How can an antibody grip a helix that mixes greasy and aromatic side chains with acidic ones, flanked by loops carrying both charges? That is the problem posed by this site on a PilZ domain-containing protein from Alphaproteobacteria. All structures and outcomes here are a model's predictions, and real binding may differ.

Target: MRPCVNFGSNLAYSEIRREGREDVYYRARAFGPDAKQLNFIIVNISPHGLMARCDDAFETGARIRVVLPHAGTVVADVRWALGGRIGCQFERAIDLASYYELISTMVKAK

Starting antibody Fv: VH: EVQLVESGGGLVKPGGSLKLSCTASGFTISNSRMSWVRQTPEKRLEWVAFIITKIDYKYYPDTVKGRFTISRDNAENTLYLQMSSLKSEDTAIYYCARVKKLLPDYWGLGTTLTVSS VL: DIQMTQSPSSLSASLGGRVTITCKASQDIYNRLAWYQHKPGKGPRLLIHYSNKLQPGIPSRFSGSGSGRDYSFSISNLEPEDVATYYCLQVYMSISFGAGTKLELK

Backbone model:
């Protein structure tokens, strides 16, 4: 048993998953395994995954659907959930073409 | 007509620094996606920097990350590549390019960087 | 990393002839492949995007085909201005060029 492991607070894991991530604040339509709409605010994203604010509880491995601009509806596997945040990995990475359009929509012009 | 004019190339010793410039005309870089691509002496093409200027999103391959910085001056319609900790393998012709539909579709004529003892 | 293997490295052909150049990717790239022409003293010119779609103004004697990992580029009715180096470029999950193919006329 590994009761002391905090999946969402593993710094080495977080740095690996945050490599290449863009910080955003984007309210996205998202649906849990039961197809119910979630309150889902994406706070960072990469071609491979995202972190979001989400009050709903999910087990690791749960699959949610997230509607992303320019990338359509993607399936995201929950990797961790802690403190009102959820970390997900996309089942299929977002191709570079779609990803650049996506971040151009999510990130405010400077 | 779209034009891209690179400048600032030269001879630099290993470990040195150099800043390349690319002045654009016929379009506004502030609303564009821009890139630096280099051609090595072996005639290989390598992408080295990318920017979505409107949101200041910058991306680099691992070979230059931490050593090269893409930037711009919107008022001068000019793109830059600041290079530091230069190595002999950085010797190349450096092209400035506009990126449209993910692909560099207009390129300058290039400016040459030689890194040699 | 997606590696692109471009073949051949060089070739010679006669005016009016036909040549074919190939690029093989280390994984599926879903037609996110372009072809460029590069002449000394100039910047590269985009010829074909999405594996088989000609850019505006590019003659129809240039063509592309392929899917998955395997892609081909052909020039028919070769003209003197076709002397150049040709590169494939993939933009699926990263950006990488093939090594190039130098085309010469006999």
């Amino acid at each position: 048993m590994r009761p002391c492991v905090n999946f969402g607070s593993n710094l080495a894991y977080s740095e690996i998953r945050r490599e290449g991530r863009e910080d955003v604040y984007y309210r996205a339509r998202a649906f849990g395994p039961d197809a119910k709409q979630l309150n889902f605010i994406i706070v960072n994203i990469s071609p491979h995954g995202l972190m979001a604010r989400c009050d709903d509880a999910f087990e690791t491995g749960a699959r949610i659907r997230v509607v992303l601009p320019h990338a359509g509806t993607v399936v995201a596997d929950v990797r961790w959930a802690l403190g009102g945040r959820i970390g997900c990995q996309f089942e299929r990475a977002i191709d570079l073409a779609s990803y650049y359009e996506l971040i151009s929509t999510m990130v405010k012009a400077k | 007509e779209v034009q891209l004019v690179e400048s600032g190339g030269g001879l630099v010793k290993p470990g040195g620094s150099l800043k390349l410039s690319c002045t654009a005309s016929g379009f506004t870089i502030s609303n564009s996606r821009m890139s630096w691509v280099r051609q090595t002496p072996e005639k290989r093409l390598e992408w080295v920097a990318f920017i979505i200027t409107k949101i200041d999103y910058k991306y680099y391959p691992d070979t230059v990350k931490g050593r090269f910085t893409i930037s711009r001056d919107n008022a001068e319609n000019t793109l830059y590549l600041q290079m530091s900790s230069l190595k002999s393998e950085d010797t190349a012709i450096y092209y400035c390019a506009r990126v449209k539909k993910l692909l560099p579709d207009y390129w300058g004529l290039g400016t040459t960087l030689t890194v040699s003892s | 990393d997606i590696q692109m293997t471009q073949s051949p490295s060089s070739l010679s052909a006669s005016l009016g002839g036909r040549v074919t150049i190939t690029c093989k990717a280390s994984q599926d790239i879903y037609n996110r492949l372009a072809w460029y022409q590069h002449k000394p003293g100039k910047g590269p010119r985009l010829l074909i995007h999405y594996s088989n779609k000609l850019q505006p103004g590019i003659p129809s004697r240039f063509s592309g085909s392929g899917s998955g990992r395997d892609y081909s580029f052909s020039i028919s009715n070769l003209e003197p201005e076709d002397v150049a180096t040709y590169y494939c470029l993939q933009v699926y999950m990263s950006i990488s060029f093939g090594a190039g193919t130098k085309l010469e006329l006999k």

Binder residues are marked HC (heavy chain) or LC (light chain), and unmarked residues are the target's. Numbering is sequential along each chain.

Trial 1. LC Val91, in CDR-L3, only grazes Leu96 and Ala97. What happens on changing LC Val91 to Ala?

Prediction: Binding is essentially unchanged, so the starting design remains the running best. Alanine makes no steady target contact, but valine probably offers little to lose.

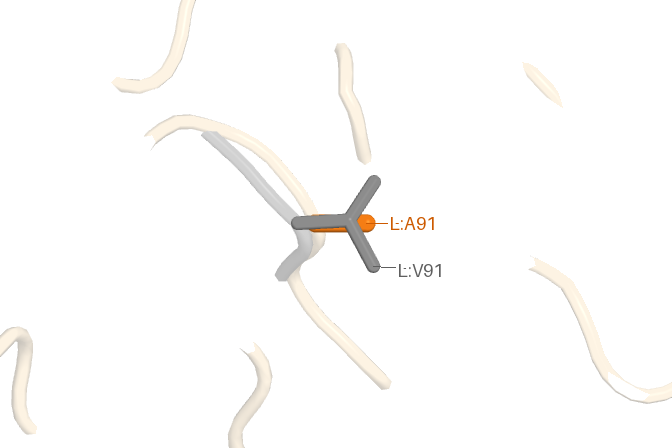
LC Val91 to Ala, with no target residue near enough to draw; close-ups show old side chains gray, new ones orange and target residues blue. The close-ups each come from a single predicted structure, whose polar contacts are dashed; the text counts only contacts that most of the models share.

Trial 2. LC Ile95, also in CDR-L3, rests against Leu96. What follows from LC Ile95 to Leu?

Prediction: The variant underperforms badly in silico and is dropped. The model cannot place it confidently. Since the two residues are isomers, shape may matter here more than greasiness.

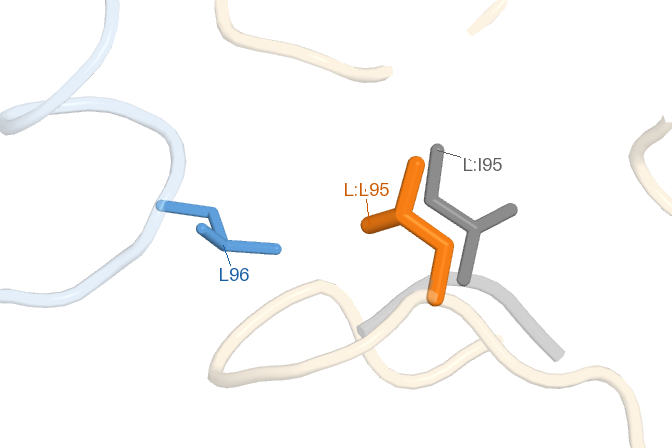
LC Ile95 to Leu, beside Leu96.

Trial 3. HC Tyr57, in CDR-H2, lies against Glu22, Tyr100 and Ile103. How does HC Tyr57 to Arg fare?

Prediction: Modelled binding is improved, making this the running best. Arginine forms a salt bridge with Glu22, while HC Tyr59 takes up packing on Tyr100. Pairing with the acidic loop plausibly outweighs the lost ring contacts.

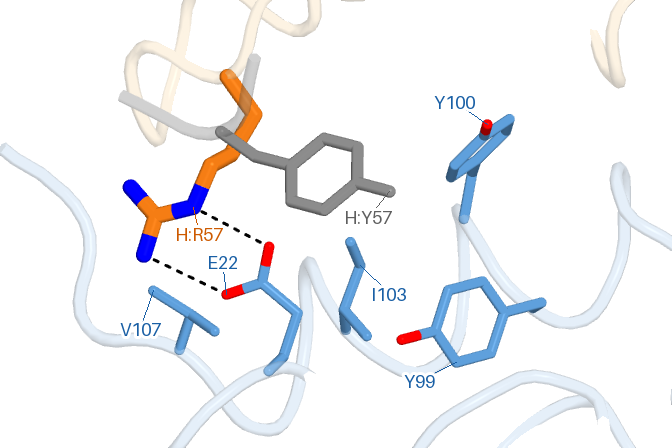
HC Tyr57 to Arg, with Glu22, Tyr100, Ile103 and Val107.

Trial 4. In CDR-H2, HC Ile52 touches Tyr100, and HC Lys54 meets Ala109 and hydrogen-bonds to Lys110, backbone to backbone. LC Met93, in CDR-L3, touches Ala93. What about HC Ile52 to Trp, HC Lys54 to Tyr and LC Met93 to Trp?

Prediction: Expected binding is sharply reduced, and the set is discarded. No reliable pose emerges. The large rings may crowd the interface, though none can be blamed individually.

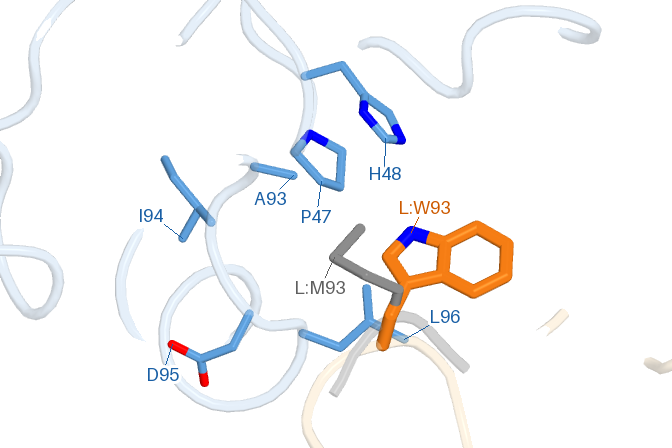
LC Met93 to Trp, overlaid on the earlier design's pose near Ala93, Ile94 and Asp95.

Trial 5. HC Lys101, in CDR-H3, brushes Ala97, and LC Tyr30, in CDR-L1, leans on Arg92. What comes of HC Lys101 to Arg with LC Tyr30 to Arg?

Prediction: The pair outperforms the running best in silico and replaces it. HC Arg101 forms a salt bridge with Asp95, packs against Ala97 and hydrogen-bonds to Ser98. LC Arg30 stays against Arg92 despite their like charges. The new polar bonds offer an explanation, but neither change is isolated.

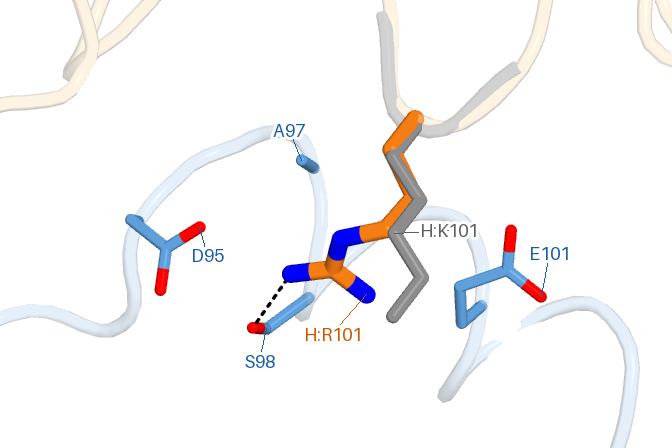
HC Lys101 to Arg, with Asp95, Ala97, Ser98 and Glu101.

Trial 6. HC Arg57 pairs with Glu22, HC Leu102 in CDR-H3 covers Leu96, Ala97 and Tyr100, and LC Met93 touches Ala93. What if we combine HC Arg57 to Pro, HC Leu102 to Tyr and LC Met93 to Ser?

Prediction: This falls far below the running best and is set aside, its modelled placement uncertain. Proline removes the charge and constrains the backbone, tyrosine adds bulk, and serine offers less nonpolar surface. Any of these could contribute.

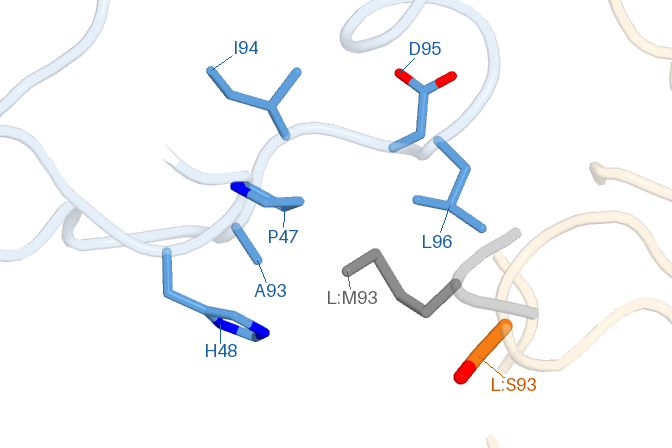
LC Met93 to Ser, overlaid on the earlier design's pose near Ala93, Ile94 and Asp95.

Trial 7. HC Arg57 engages Glu22, HC Arg101 reaches Asp95, Ala97 and Ser98, and LC Arg30 adjoins Arg92. What is the effect of HC Arg57 to Lys, HC Arg101 to Lys and LC Arg30 to Glu?

Prediction: Computed binding is greatly reduced, so all three arginines stay. HC Lys57 keeps its salt bridge and LC Glu30 gains one with Arg92, while HC Lys101 merely skims Ala97. Its lost bonds may contribute, but evidently matching charges does not guarantee a better design.

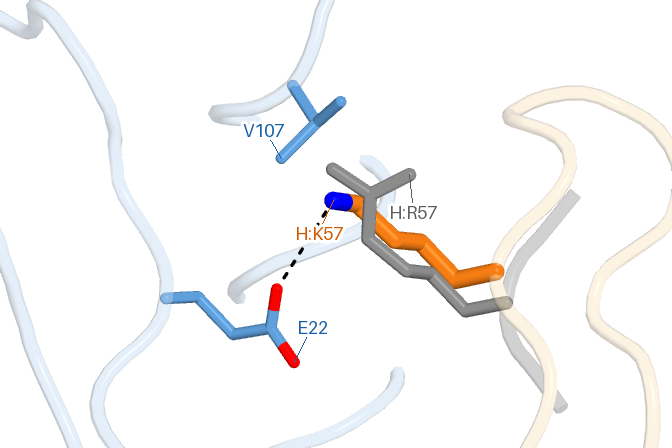
HC Arg57 to Lys, with Glu22 and Val107.

Trial 8. HC Lys54 sits against Ala109 and shares a backbone hydrogen bond with Lys110. Does HC Lys54 to Arg matter?

Prediction: The two designs are about level in silico, and lysine stays. Arginine keeps Ala109 and hydrogen-bonds to Ser104, but the Lys110 bond disappears, perhaps an even trade.

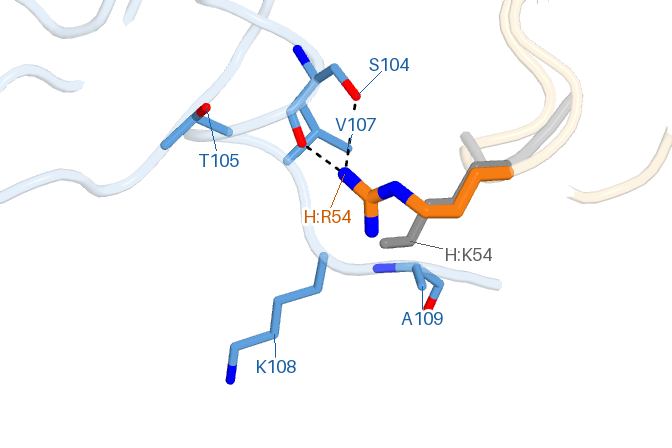
HC Lys54 to Arg, with Ser104, Val107 and Ala109.

Trial 9. HC Arg33, in CDR-H1, forms a salt bridge with Glu101 and a hydrogen bond with Ser104. LC Val91 grazes Leu96 and Ala97, and LC Met93 touches Ala93. How do HC Arg33 to Phe, LC Val91 to Ile and LC Met93 to Leu perform together?

Prediction: Expected binding is improved, and all three enter the running best. HC Phe33 lies across Tyr100, Glu101 and Ser104, while both LC positions keep their contacts. HC Arg57 now also reaches Val107 and the Asp23 backbone. Ring packing may suit this helix better than water-exposed polar bonds, though the credit cannot be divided.

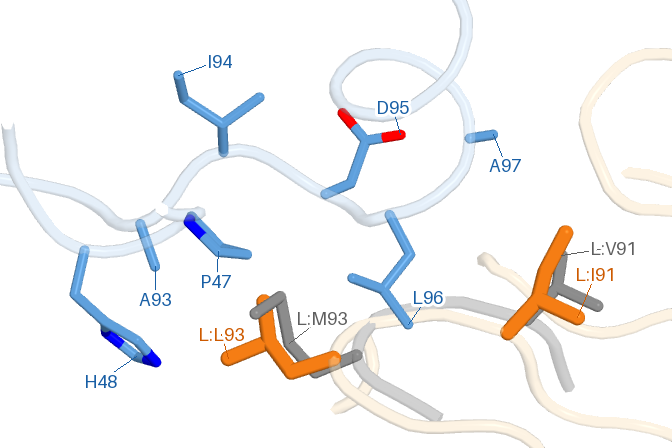
LC Met93 to Leu and LC Val91 to Ile, with Ala93, Leu96 and Ala97.

Trial 10. HC Lys54 still meets Ala109 and Lys110, while HC Arg101 now contacts Ala97 and Ser98. What about HC Lys54 to Arg with HC Arg101 to Lys?

Prediction: Modelled binding is about unchanged, and neither is adopted. HC Arg54 adds hydrogen bonds to the Ser104 and Val107 backbones, while HC Lys101 loses Ser98. These effects may cancel, or both may be minor.

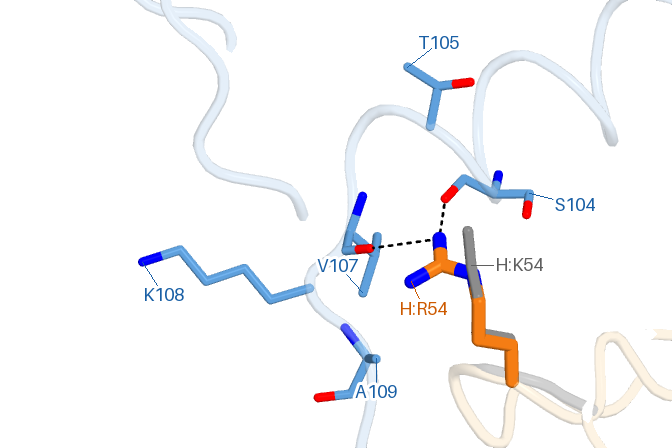
HC Lys54 to Arg, with Ser104, Val107 and Ala109.

Trial 11. In CDR-H2, HC Phe50 and HC Tyr59 both press on Tyr100, the latter also hydrogen-bonding to Glu22. LC Arg32, in CDR-L1, pairs with Asp95. What follows from HC Phe50 to Asn, HC Tyr59 to Arg and LC Arg32 to Tyr?

Prediction: The variant underperforms in silico and is not kept. HC Asn50 hardly reaches Tyr100, HC Arg59 leaves it for Glu22 and Gly20, and LC Tyr32 replaces the Asp95 salt bridge with a hydrogen bond. HC Phe33 also loses contacts. Thinner packing around the helix is a plausible cause.

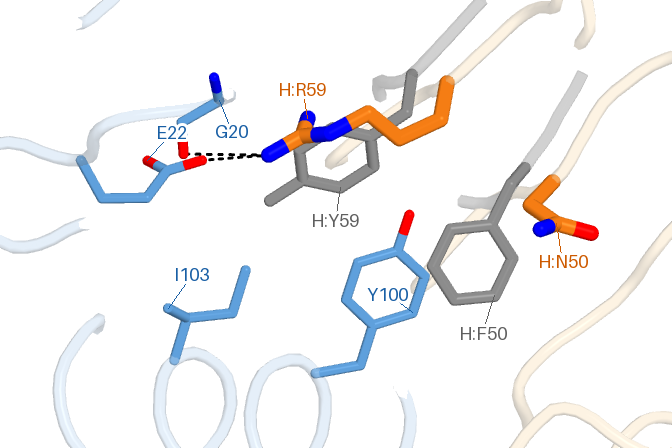
HC Tyr59 to Arg and HC Phe50 to Asn, with Gly20, Glu22, Tyr100 and Ile103.

Trial 12. HC Leu102 spans Leu96, Ala97 and Tyr100, and LC Leu93 touches Ala93. What do HC Leu102 to Ile and LC Leu93 to Phe do?

Prediction: Computed binding is reduced, so both leucines remain. HC Ile102 loses Leu96, and LC Phe93 finds nothing beyond Ala93. Isoleucine's earlier branch may fit less well, though the ring could also contribute.

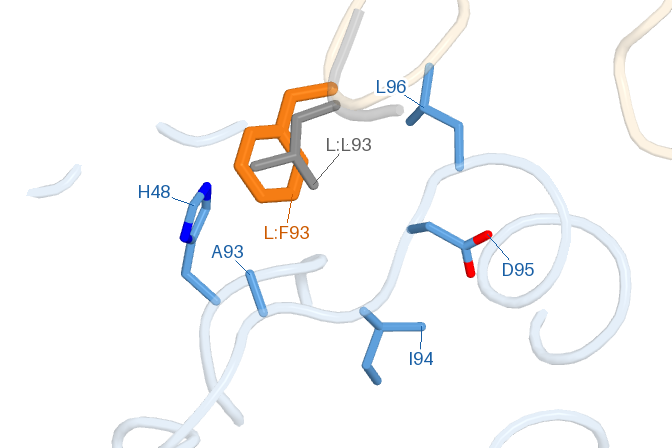
LC Leu93 to Phe, with His48, Ala93 and Asp95.

Trial 13. HC Arg57 contacts Glu22, Asp23 and Val107, while LC Ile95 now only brushes Leu96. How does HC Arg57 to Phe with LC Ile95 to Leu fare?

Prediction: It underperforms by a wide margin in silico and is dropped. HC Phe57 settles against Glu22, Tyr100 and Ile103 without a salt bridge, and HC Tyr59 loses its contacts. LC Leu95 still only brushes Leu96, so contacts do not explain its possible role, but it also fares badly alone in trial 2.

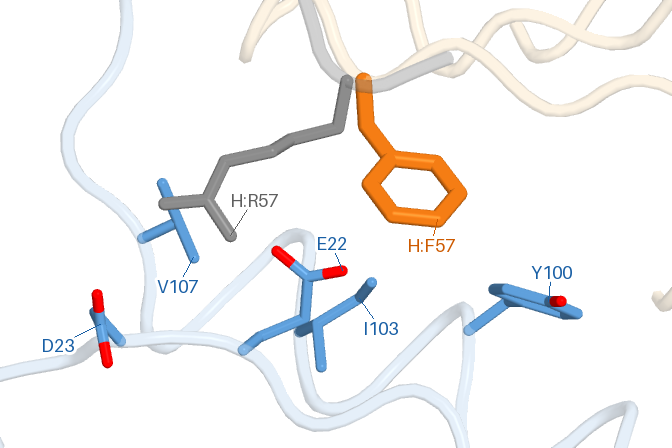
HC Arg57 to Phe, with Glu22, Asp23, Tyr100 and Ile103.

Trial 14. HC Arg101 rests on Ala97 and hydrogen-bonds to Ser98. What happens with HC Arg101 to Phe?

Prediction: Expected binding is much the same, and arginine is retained. The ring lies against Glu101 instead, suggesting that this position needs no charge in this design.

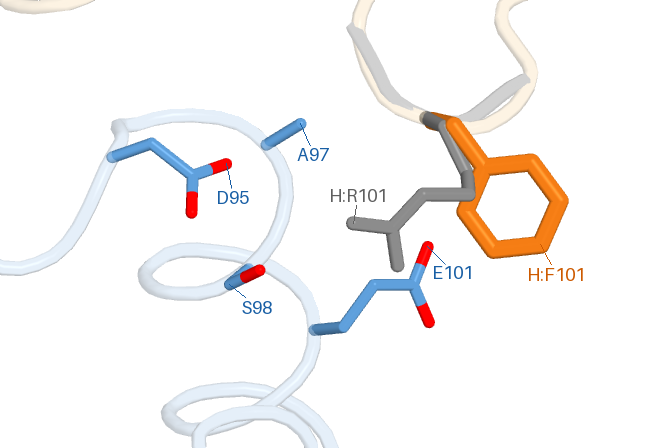
HC Arg101 to Phe, with Ala97, Ser98 and Glu101.

Trial 15. HC Phe33 covers Tyr100, Glu101 and Ser104. HC Arg57 holds Glu22, Asp23 and Val107, and HC Tyr59 links Glu22 with Tyr100. What results from HC Phe33 to Tyr, HC Arg57 to Phe and HC Tyr59 to Phe?

Prediction: Modelled binding is reduced, leaving the running best in place. HC Tyr33 hydrogen-bonds to Glu101 and Ser104 but leaves Tyr100, which HC Phe59 scarcely reaches. HC Phe57 packs against Glu22, Tyr100 and Ile103, yet neither phenylalanine can bond to the acidic loop, a likely cost.

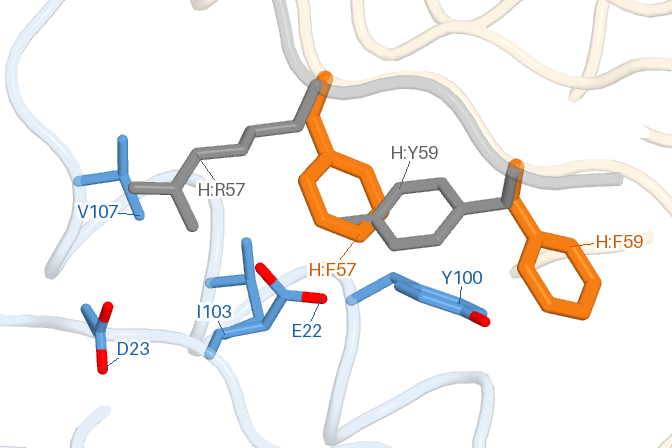
HC Arg57 to Phe and HC Tyr59 to Phe, with Glu22, Asp23, Tyr100 and Ile103.

The overall best comes from trial 9, carrying HC Phe33, HC Arg57, HC Arg101, LC Arg30, LC Ile91 and LC Leu93. It far outperforms the start in silico, with a confidently modelled interface.

Final design: VH: EVQLVESGGGLVKPGGSLKLSCTASGFTISNSFMSWVRQTPEKRLEWVAFIITKIDRKYYPDTVKGRFTISRDNAENTLYLQMSSLKSEDTAIYYCARVKRLLPDYWGLGTTLTVSS VL: DIQMTQSPSSLSASLGGRVTITCKASQDIRNRLAWYQHKPGKGPRLLIHYSNKLQPGIPSRFSGSGSGRDYSFSISNLEPEDVATYYCLQIYLSISFGAGTKLELK

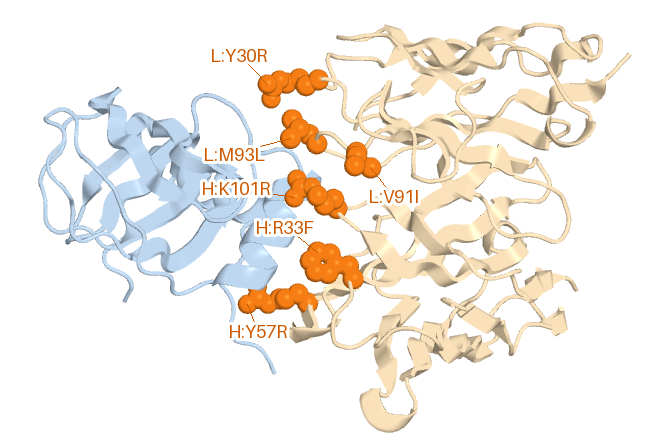
The final complex, with the target pale blue, the binder pale orange and side chains differing from the start as orange spheres.

The predictions favor nonpolar packing around Tyr100 and its helix, supplied by rings at HC Phe33, HC Phe50 and HC Tyr59 and aliphatic chains at HC Ile52, HC Ile55 and HC Leu102. They favor positive partners for the flanking acids: HC Arg57 for Glu22, its benefit shown by a lone change, and LC Arg32 for Asp95. Backbone hydrogen bonds from HC Lys54 and LC Tyr92 complete the interface, while HC positions 54 and 101 and LC position 91 tolerate some variation.

The predictions argue against leucine at LC position 95 and, less directly because the changes come in groups, against stripping polar partners from Glu22, thinning the packing on Tyr100, or placing large rings at HC positions 52 and 102 or LC position 93.